# Reading a nanobody interface on a sea anemone fibroblast growth factor

The most distinctive feature of this site is a glutamate with a lysine close by, so that one binder loop can reach both charges at once. Around that pair lies a mostly greasy surface of leucine, valine and isoleucine, edged with a few polar groups. A good binder has to satisfy the charges without giving up the grease.

The target is a fibroblast growth factor from a sea anemone (Actiniaria), possibly a single domain of it. The binder is a nanobody, a one-domain antibody fragment.

Target sequence: MISLPTSVDLFGKMASITPNPSRRTILICSNGFYLRVNDDAIDGVTDIQDENIVLEMHSVAIGEIVLFGEKSMKYIAMDNDGNLITTSSLVHTCVFKEKHLTTGYNTYESKANAGWYLGLTIKGTPKRGPKTSPGQNAVSFLTGDAP

Starting binder sequence: QVQLVESGGGLVQAGGSLRLSCAASGRISRSLYMGWFRQAQGKEREFVATISWSSGTTYYTNSVKGRFTISRDDATNTVYLQMNSLKPEDTAIYYCAAFNYLDYEGRLILMPPQYWGQGTQVTVSS

The two are predicted to dock like this:
């Protein structure tokens, strides 16, 4: 266990440093694709042995998470235009709101872009946020244990 | 990719000094903290000191305050730990580490360190 520092005066603000729980997982889109995080792109693949489908899901608040590609060492973010991008920097656009549906699937709504969701098209390409809505198969994911 | 390489460890008598260096290769995000952890035989790895890459703000564990100083050289992507007034209790393997963090709703959230060096042994004899 690594003890994390606590601080009072980070940029003149009271700061609390909290250990962040994490989970190794894969995300399985209802479209049949595993979510893949490459160095420069996000897409979907059908090969469960692809090393870039292994993600670390880190909680940053109740019901809010970030997704980190374990091999690529990249976070998923959604930019202001609704494009899914990779980034090595952990920024607020990396935060998604996780909702558990009664169907057993989860959705991941961009915290920075309300109403836009993490999604894959039926071709396994990243779906642009403005084209997403709750209820679509494209934005519905199961979580699985990473191999 | 970021690789961290430590140097400067060794054997020193109590009361002596050592300076550890950690050179980072690859691109360093401005959101990272860099710092030092140590692990004594049979104990858990513990935080020692960290410095914010963007602000230069430093933090220290209580047992080293006033004796250890962390600093950085932006030109060489190198972080230093100056260790003075060393005690036998400081004997450990010292690891350089780098963290992502998120300033989120008035809180600083540190991720577990994503990058670690291989460690350098510091031994302080009585």
């Amino acid at each position: 266990m690594i003890s994390l520092p606590t601080s009072v005066d980070l940029f003149g603000k009271m700061a609390s440093i909290t250990p962040n729980p994490s989970r190794r997982t894969i995300l399985i889109c209802s479209n049949g694709f595993y979510l893949r995080v490459n160095d420069d792109a996000i897409d979907g693949v059908t090969d469960i042995q692809d090393e870039n489908i292994v993600l670390e899901m880190h909680s940053v608040a109740i019901g809010e998470i970030v997704l980190f590609g374990e091999k690529s060492m990249k976070y998923i973010a959604m930019d202001n235009d609704g494009n899914l991008i990779t980034t090595s920097s952990l920024v607020h656009t990396c935060v998604f709101k996780e909702k558990h549906l009664t169907t057993g699937y989860n959705t991941y709504e961009s915290k920075a872009n309300a109403g836009w969701y993490l999604g894959l098209t039926i071709k396994g390409t990243p779906k642009r946020g403005p084209k997403t809505s709750p209820g679509q198969n494209a934005v519905s994911f199961l979580t699985g244990d990473a191999p | 990719q970021v690789q961290l390489v430590e140097s400067g460890g060794g054997l020193v008598q109590a009361g002596g000094s050592l300076r550890l260096s950690c050179a980072a290769s690859g691109r360093i995000s401005r959101s990272l903290y860099m710092g030092w952890f140590r692990q004594a035989q049979g104990k858990e790895r513990e935080f020692v000191a960290t410095i914010s890459w963007s602000s230069g703000t430093t933090y220290y564990t209580n047992s080293v305050k006033g004796r250890f100083t962390i600093s950085r050289d932006d030109a060489t992507n190198t972080v230093y730990l100056q260790m003075n007034s060393l005690k036998p209790e400081d004997t450990a393997i010292y690891y350089c580490a780098a963290f992502n963090y998120l300033d989120y709703e008035g809180r600083l959230i540190l991720m577990p360190p994503q990058y670690w060096g291989q460690g350098t042994q510091v031994t302080v004899s009585s």

Residues are numbered sequentially along each chain, not by an antibody scheme. Structures and outcomes alike are computed by a structure prediction model, and no assay has measured any of this binding.

The charged pair is Glu64 and Lys111 of the target. In the starting design, the binder's third loop (CDR3) does most of the work. Its Tyr104 hydrogen-bonds to both of those residues and packs against Val60 and Val95. Binder Glu105 forms a salt bridge with Lys111, although it also sits near the like-charged Glu64. Around them, binder Leu102 covers target Leu90 and Val91, Ile109 covers Val60, Met111 covers His58 and Leu90, and Asn100 rests on Tyr75 and Leu90. Gln114 lies against Phe68 and Met73, and Tyr115 also meets Met73.

Each trial below changes the best design so far, called the parent.

## Trial 1: L108P

This substitution sits in CDR3, where the parent's Leu108 only grazed target Leu10. The L108P variant's predicted grip on the target is looser than before, so the parent stayed as it was. The model did not settle on a reliable placement for the variant, so no new contacts can be read. Proline stiffens the backbone, which may have disturbed the loop's shape.

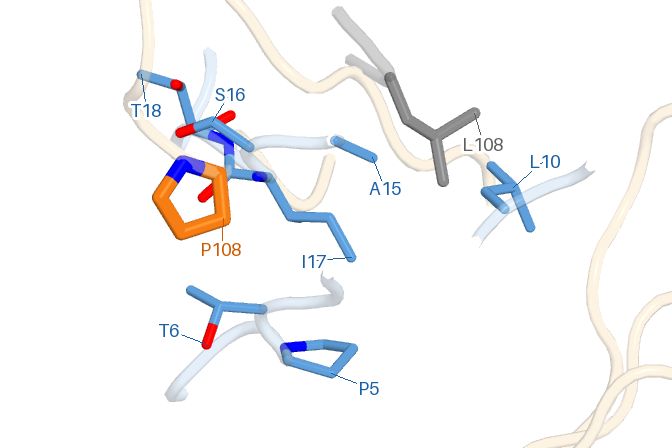
L108P laid onto the earlier design's pose, with the old side chain in gray, the new one in orange and target residues, including Leu10, Ala15 and Ile17, in blue. The close-ups each come from a single predicted structure, whose polar contacts are dashed; the text counts only contacts that most of the models share.

## Trial 2: Y59S/L110H/P113V/Q114W

Four substitutions came together. Tyr59, in the second loop (CDR2), lightly touched target Thr6. Leu110 and Pro113, both in CDR3, had no lasting contact with the target. Gln114, near the end of CDR3, lay against Phe68 and Met73. Here's my read on Y59S/L110H/P113V/Q114W: probably a loss in affinity, going by the prediction. The parent was kept. The complex was not placed with confidence, so the fate of the Gln114 contacts is unknown. Tryptophan is far bulkier than glutamine and may have fitted poorly there, but the trial cannot separate the four changes.

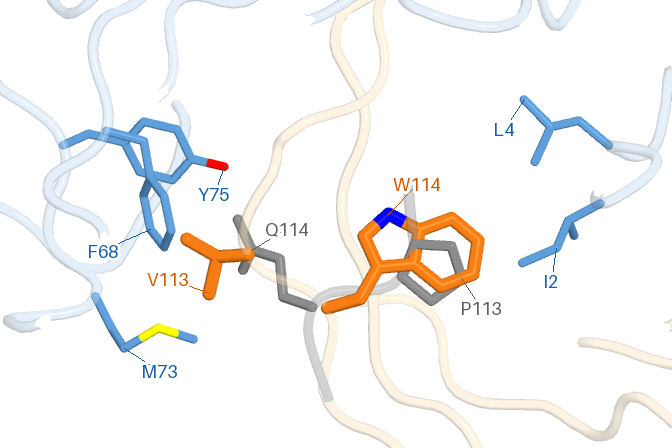
Q114W and P113V laid onto the earlier design's pose, near target Phe68, Met73 and Tyr75.

## Trial 3: Y104D

A change is made to the binder at the centre of the site: Y104D. The parent's tyrosine packed on Val60 and Val95 and hydrogen-bonded to Glu64 and Lys111. The predicted outcome for binding is a decline, and the parent carried on unchanged. The variant had no trustworthy pose to inspect. Aspartate has no aromatic ring to cover the two valines, and it brings a negative charge towards Glu64, so the swap probably cost both packing and charge balance.

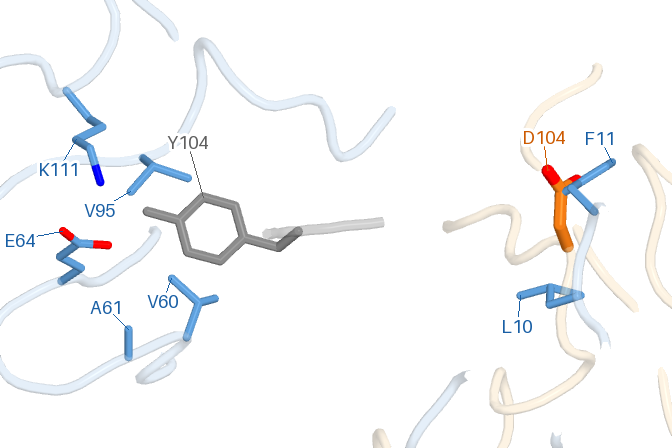
Y104D laid onto the earlier design's pose, with target Val60, Glu64, Val95 and Lys111.

## Trial 4: L102V

Leu102 of the binder, also in CDR3, packed on target Leu90 and Val91. Valine keeps the greasy character but is shorter. Predicted binding by the L102V variant trailed that of the parent, which was retained. Again the model gave no firm position for the complex. The likely reason is size: a smaller side chain covers less of the greasy patch.

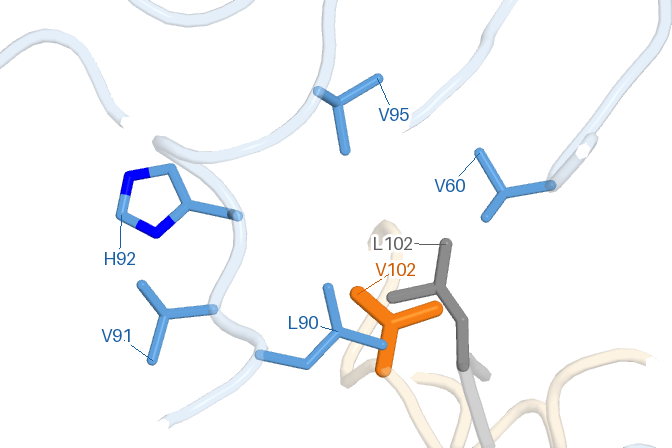
L102V, with target Val60, Leu90, Val91 and Val95.

## Trial 5: Y101N

Next door, the parent's Tyr101 made only slight contact with target Leu90. The substitution puts a smaller, polar amide there. Binding strength for the Y101N variant seems lower than for the parent, as modelled, so the substitution was dropped. No dependable pose came out, and the new contacts are unknown. A polar group beside a leucine may simply be a poor match.

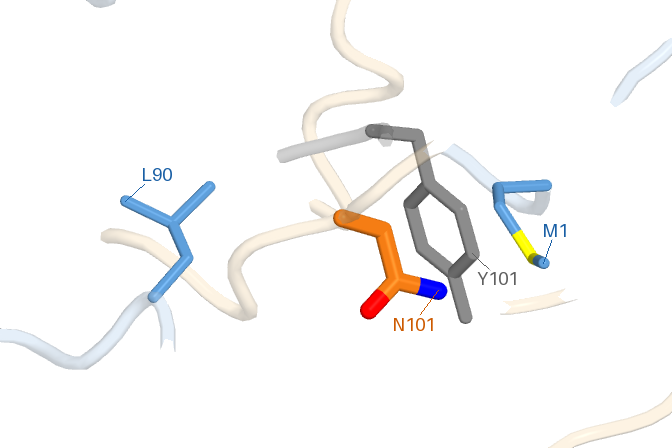
Y101N, with target Met1 and Leu90.

## Trial 6: R107M/I109F/P112Y/P113L

Four CDR3 positions changed at once. Arg107 brushed Val60 and Ala61 of the target, Ile109 packed firmly on Val60, Pro112 touched His58 lightly, and Pro113 had no steady contact. According to the prediction, the R107M/I109F/P112Y/P113L variant binds the target worse than the parent, so none of the four was carried forward. The model was unsure where the variant sits. Three of the new side chains are greasy and the fourth is a large aromatic, so added bulk may have upset the fit, but no single change can be blamed.

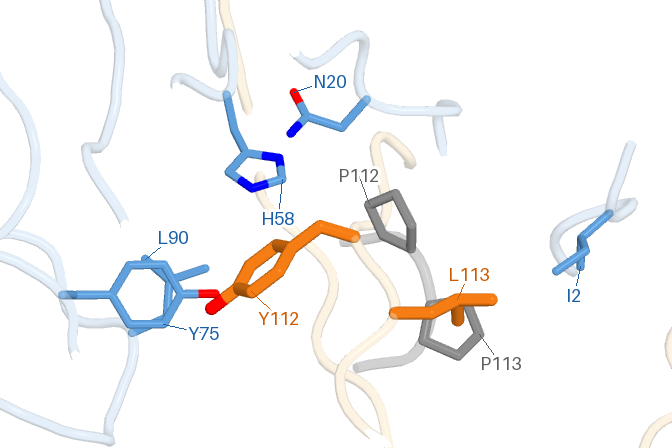
P112Y and P113L laid onto the earlier design's pose, near target Asn20, His58, Tyr75 and Leu90.

## Trial 7: L110I

This trial swapped one greasy CDR3 side chain for another of the same size but a different shape. The parent's Leu110 had no steady contact with the target. The L110I variant's predicted grip on the target is tighter than before, and it became the new parent. The binder's pose shifted, and Ile110 now lightly touched Met14. That is a small contact, and it does not explain the gain by itself.

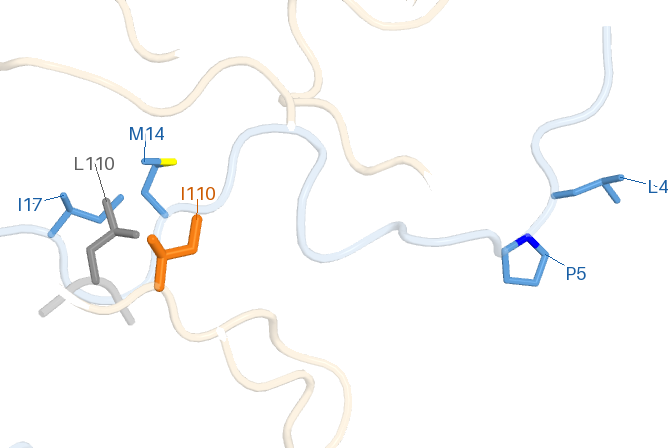
L110I, with target Leu4, Pro5, Met14 and Ile17.

## Trial 8: S31N

Ser31 lies in the binder's first loop (CDR1), where it just reached target Ser89. Here's my read on S31N: probably a gain in affinity, on the model's evidence. Asn31 was carried forward. The pose moved again, and the new side chain hydrogen-bonded to the backbone of Ser88 and packed on that residue. Asparagine is longer than serine and still polar, which probably helped it reach this polar stretch.

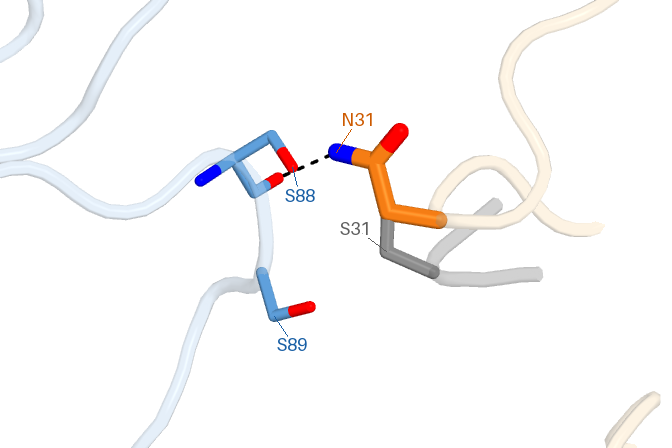
S31N, with target Ser88 and Ser89.

## Trial 9: N100H

A change is made to the binder: N100H, in CDR3. In the current parent, Asn100 packed on target Leu90. The predicted outcome for binding is a decline, so Asn100 stayed. The contacts alone would not have suggested that. In a shifted pose, His100 hydrogen-bonded to Tyr75 and to the backbone of Ser88 while packing on Tyr75 and Leu90, and binder Gln114 gained a hydrogen bond to Tyr75. Nothing in the contact list accounts for the loss.

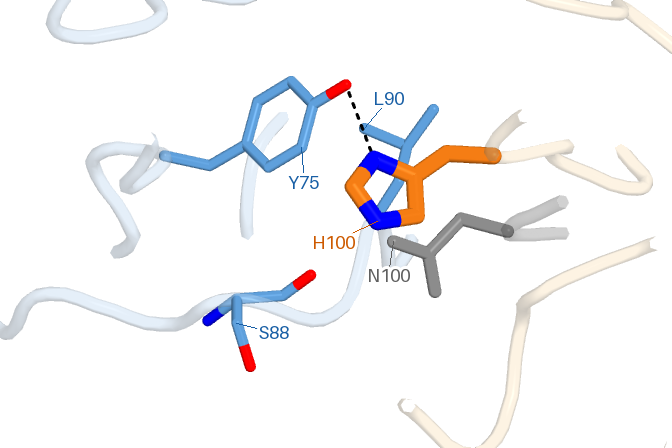
N100H, with target Tyr75, Ser88 and Leu90.

## Trial 10: G106E

Gly106 is a CDR3 residue that made no steady contact with the target. The substitution gives it a long, negatively charged side chain. Predicted binding by the G106E variant trailed that of the parent, and the glycine was kept. Glu106 found no steady partner either, though the pose shifted and binder Asn100 gained a hydrogen bond to the backbone of Leu90. The contacts do not show why it lost; perhaps the loop needs glycine's flexibility here.

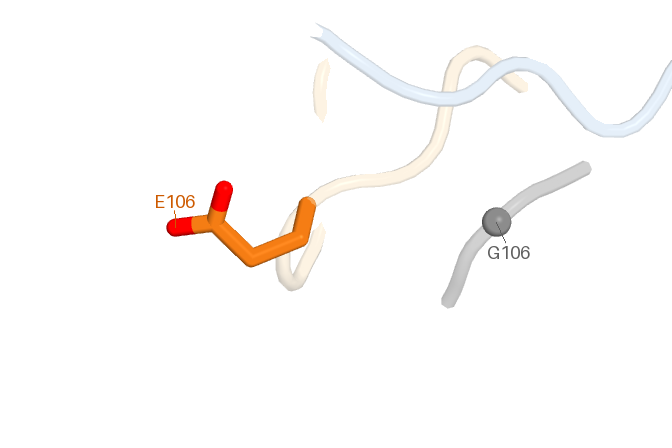
G106E, with the old binder laid onto the new pose; no target residue is close enough to be drawn.

## Trial 11: Y101H

Back at position 101, the parent still had a tyrosine lightly touching target Leu90. Histidine keeps a ring but is more polar. Binding strength for the Y101H variant seems far lower than for the parent in the prediction, and Tyr101 remained. No confident placement emerged, so the cause cannot be seen directly. As with asparagine in trial 5, polarity next to Leu90 is the plausible culprit.

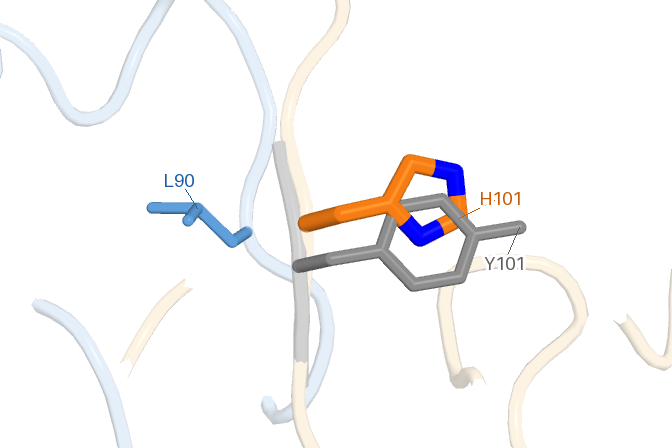
Y101H, with target Leu90.

## Trial 12: Y101V

Same position, same light touch on target Leu90, but now the replacement is small and greasy. According to the prediction, the Y101V variant binds the target better than the parent, and Val101 was carried forward. Val101 itself still only skimmed Leu90. The visible gains came elsewhere as the pose shifted: binder Asn62 hydrogen-bonded to the backbone of Asp9 and of Phe11, and binder Lys65 packed on Phe11. A nonpolar side chain probably suits this spot better than the polar ones did.

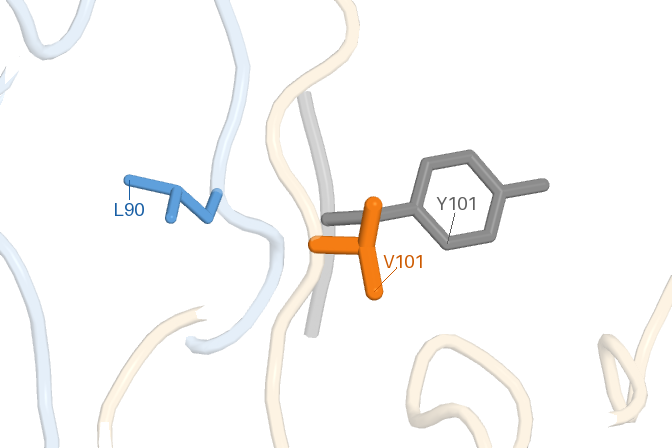
Y101V, with target Leu90.

## Trial 13: I109T

Ile109, in CDR3, packed on target Val60. Threonine is smaller and carries a hydroxyl group. The I109T variant's predicted grip on the target is much looser than before, so Ile109 was kept. Thr109 only skimmed Val60. In the shifted pose, binder Tyr104 packed on His92 and Lys111, and Met111 on Val60, but binder Phe47 lost Leu10, and Asn62 lost its hydrogen bonds to the backbone of Asp9 and Phe11. Threonine likely fills the greasy spot at Val60 less well.

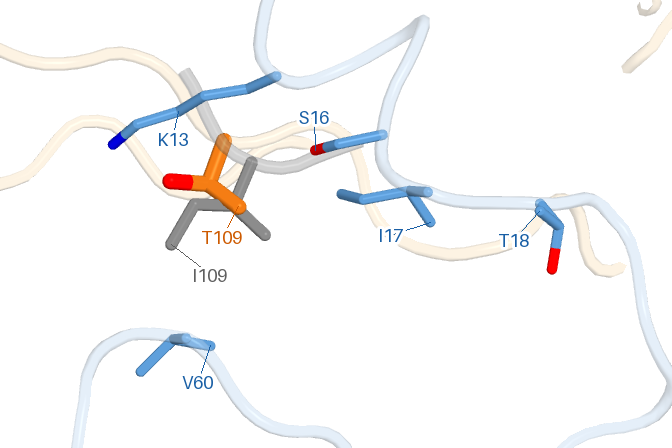
I109T, with target Lys13, Ser16, Ile17, Thr18 and Val60.

## Trial 14: N31S/T58I/L108I/Q114R

Four substitutions came together, one of them returning position 31 to serine. In the parent, Asn31 hydrogen-bonded to target Ser88 and Ser89. Thr58, in CDR2, had no steady contact. Leu108 packed on Lys13 and Ala15, with its backbone paired to Met14 and Ser16. Gln114 lay on Phe68 and Met73. Here's my read on N31S/T58I/L108I/Q114R: probably a gain in affinity, again as predicted, and all four were carried forward.

Arg114 kept the packing and added a salt bridge with target Glu56. Ile108 kept its backbone pairing and also reached Leu10. Ser31 hydrogen-bonded to Ser88, including its backbone, while Ile58 still touched nothing steadily. Elsewhere, binder Asp103 gained a salt bridge with Lys13, while Asn62 lost its hydrogen bond to the backbone of Asp9, and the backbone of Ile110 lost one to Thr18. The opposite charges of Arg114 and Glu56 are a likely contributor, but the trial does not isolate any of the four.

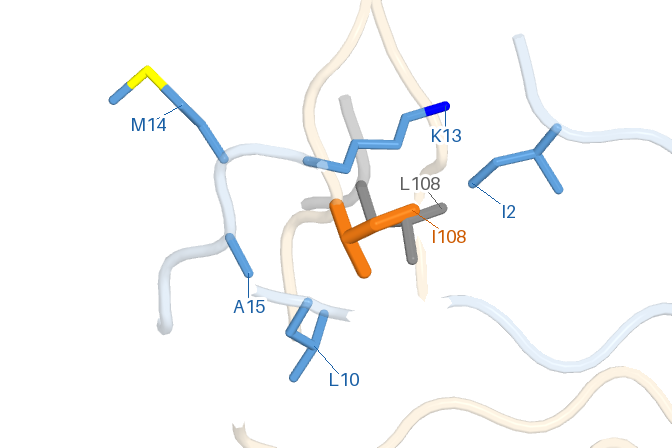
L108I, with target Leu10, Lys13, Met14 and Ala15.

## Trial 15: N100G

A change is made to the binder: N100G. The parent's Asn100 packed on target Tyr75 and Leu90. The predicted outcome for binding is a decline, and Asn100 stayed. Gly100 barely met Leu90 and no longer reached Tyr75. Binder Tyr104 gained packing on Lys111, but Asp103 lost its salt bridge with Lys13. Glycine has no side chain to cover the tyrosine, which probably explains part of the loss.

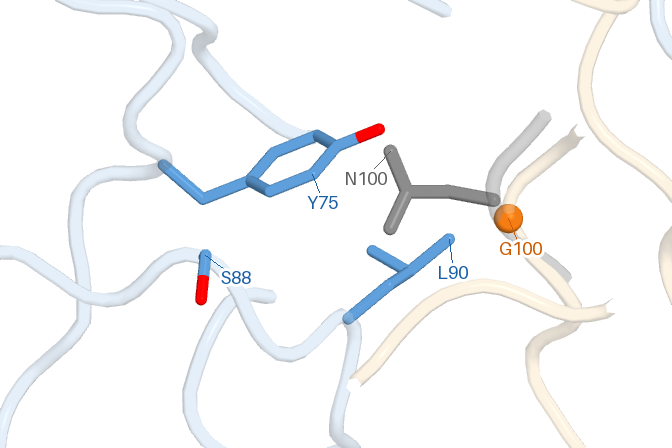
N100G, with target Tyr75, Ser88 and Leu90.

## The best design

The overall best is the trial 14 design, predicted to bind far better than the starting one. It differs from the start by T58I, Y101V, L108I, L110I and Q114R; position 31 is serine again.

Final binder sequence: QVQLVESGGGLVQAGGSLRLSCAASGRISRSLYMGWFRQAQGKEREFVATISWSSGTIYYTNSVKGRFTISRDDATNTVYLQMNSLKPEDTAIYYCAAFNVLDYEGRIIIMPPRYWGQGTQVTVSS

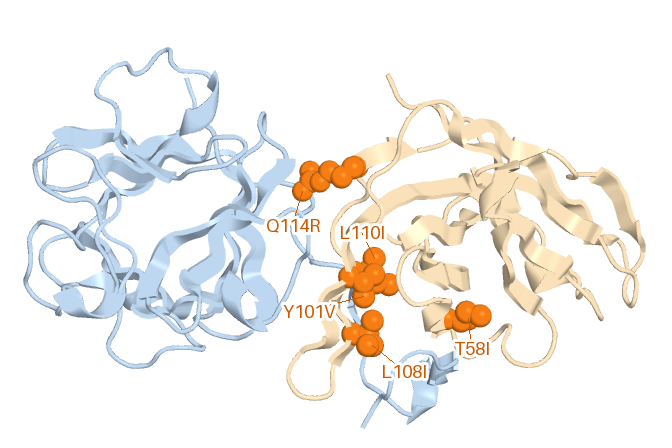
The whole final complex, with the target in pale blue, the binder in pale orange and the side chains that differ from the start as orange spheres.

## What this target wants from a binder

The predictions favor a CDR3 that is greasy along most of its length, with charges placed only where the target offers a partner. At the centre, position 104 favors tyrosine, which packs and hydrogen-bonds to Glu64 and Lys111; aspartate lost there. Glu105 answers Lys111, though it was never varied.

Around that centre, shape matters as much as greasiness. Position 102 favors leucine over the shorter valine. Position 109 favors isoleucine against Val60: threonine lost heavily, and phenylalanine lost only as part of a group. Position 101 favors valine, with asparagine and histidine both losing to tyrosine. Isoleucine did well at 110 on its own and at 108 within a group, while proline at 108 lost.

At the edges, polar and charged groups have a place. Asn100 outdid both histidine and glycine. Position 31 accepts serine or asparagine beside Ser88 and Ser89. Arginine at 114 can pair with Glu56, though its own share of the gain is unproven, and tryptophan there lost in a group.

The things to avoid, as far as the predictions go, are polar side chains facing Leu90 from position 101 or Val60 from position 109, a negative charge at 104, and a replacement for Gly106 as bulky and charged as glutamate. Extra contacts are no guarantee either: N100H gained several and was still predicted to bind worse.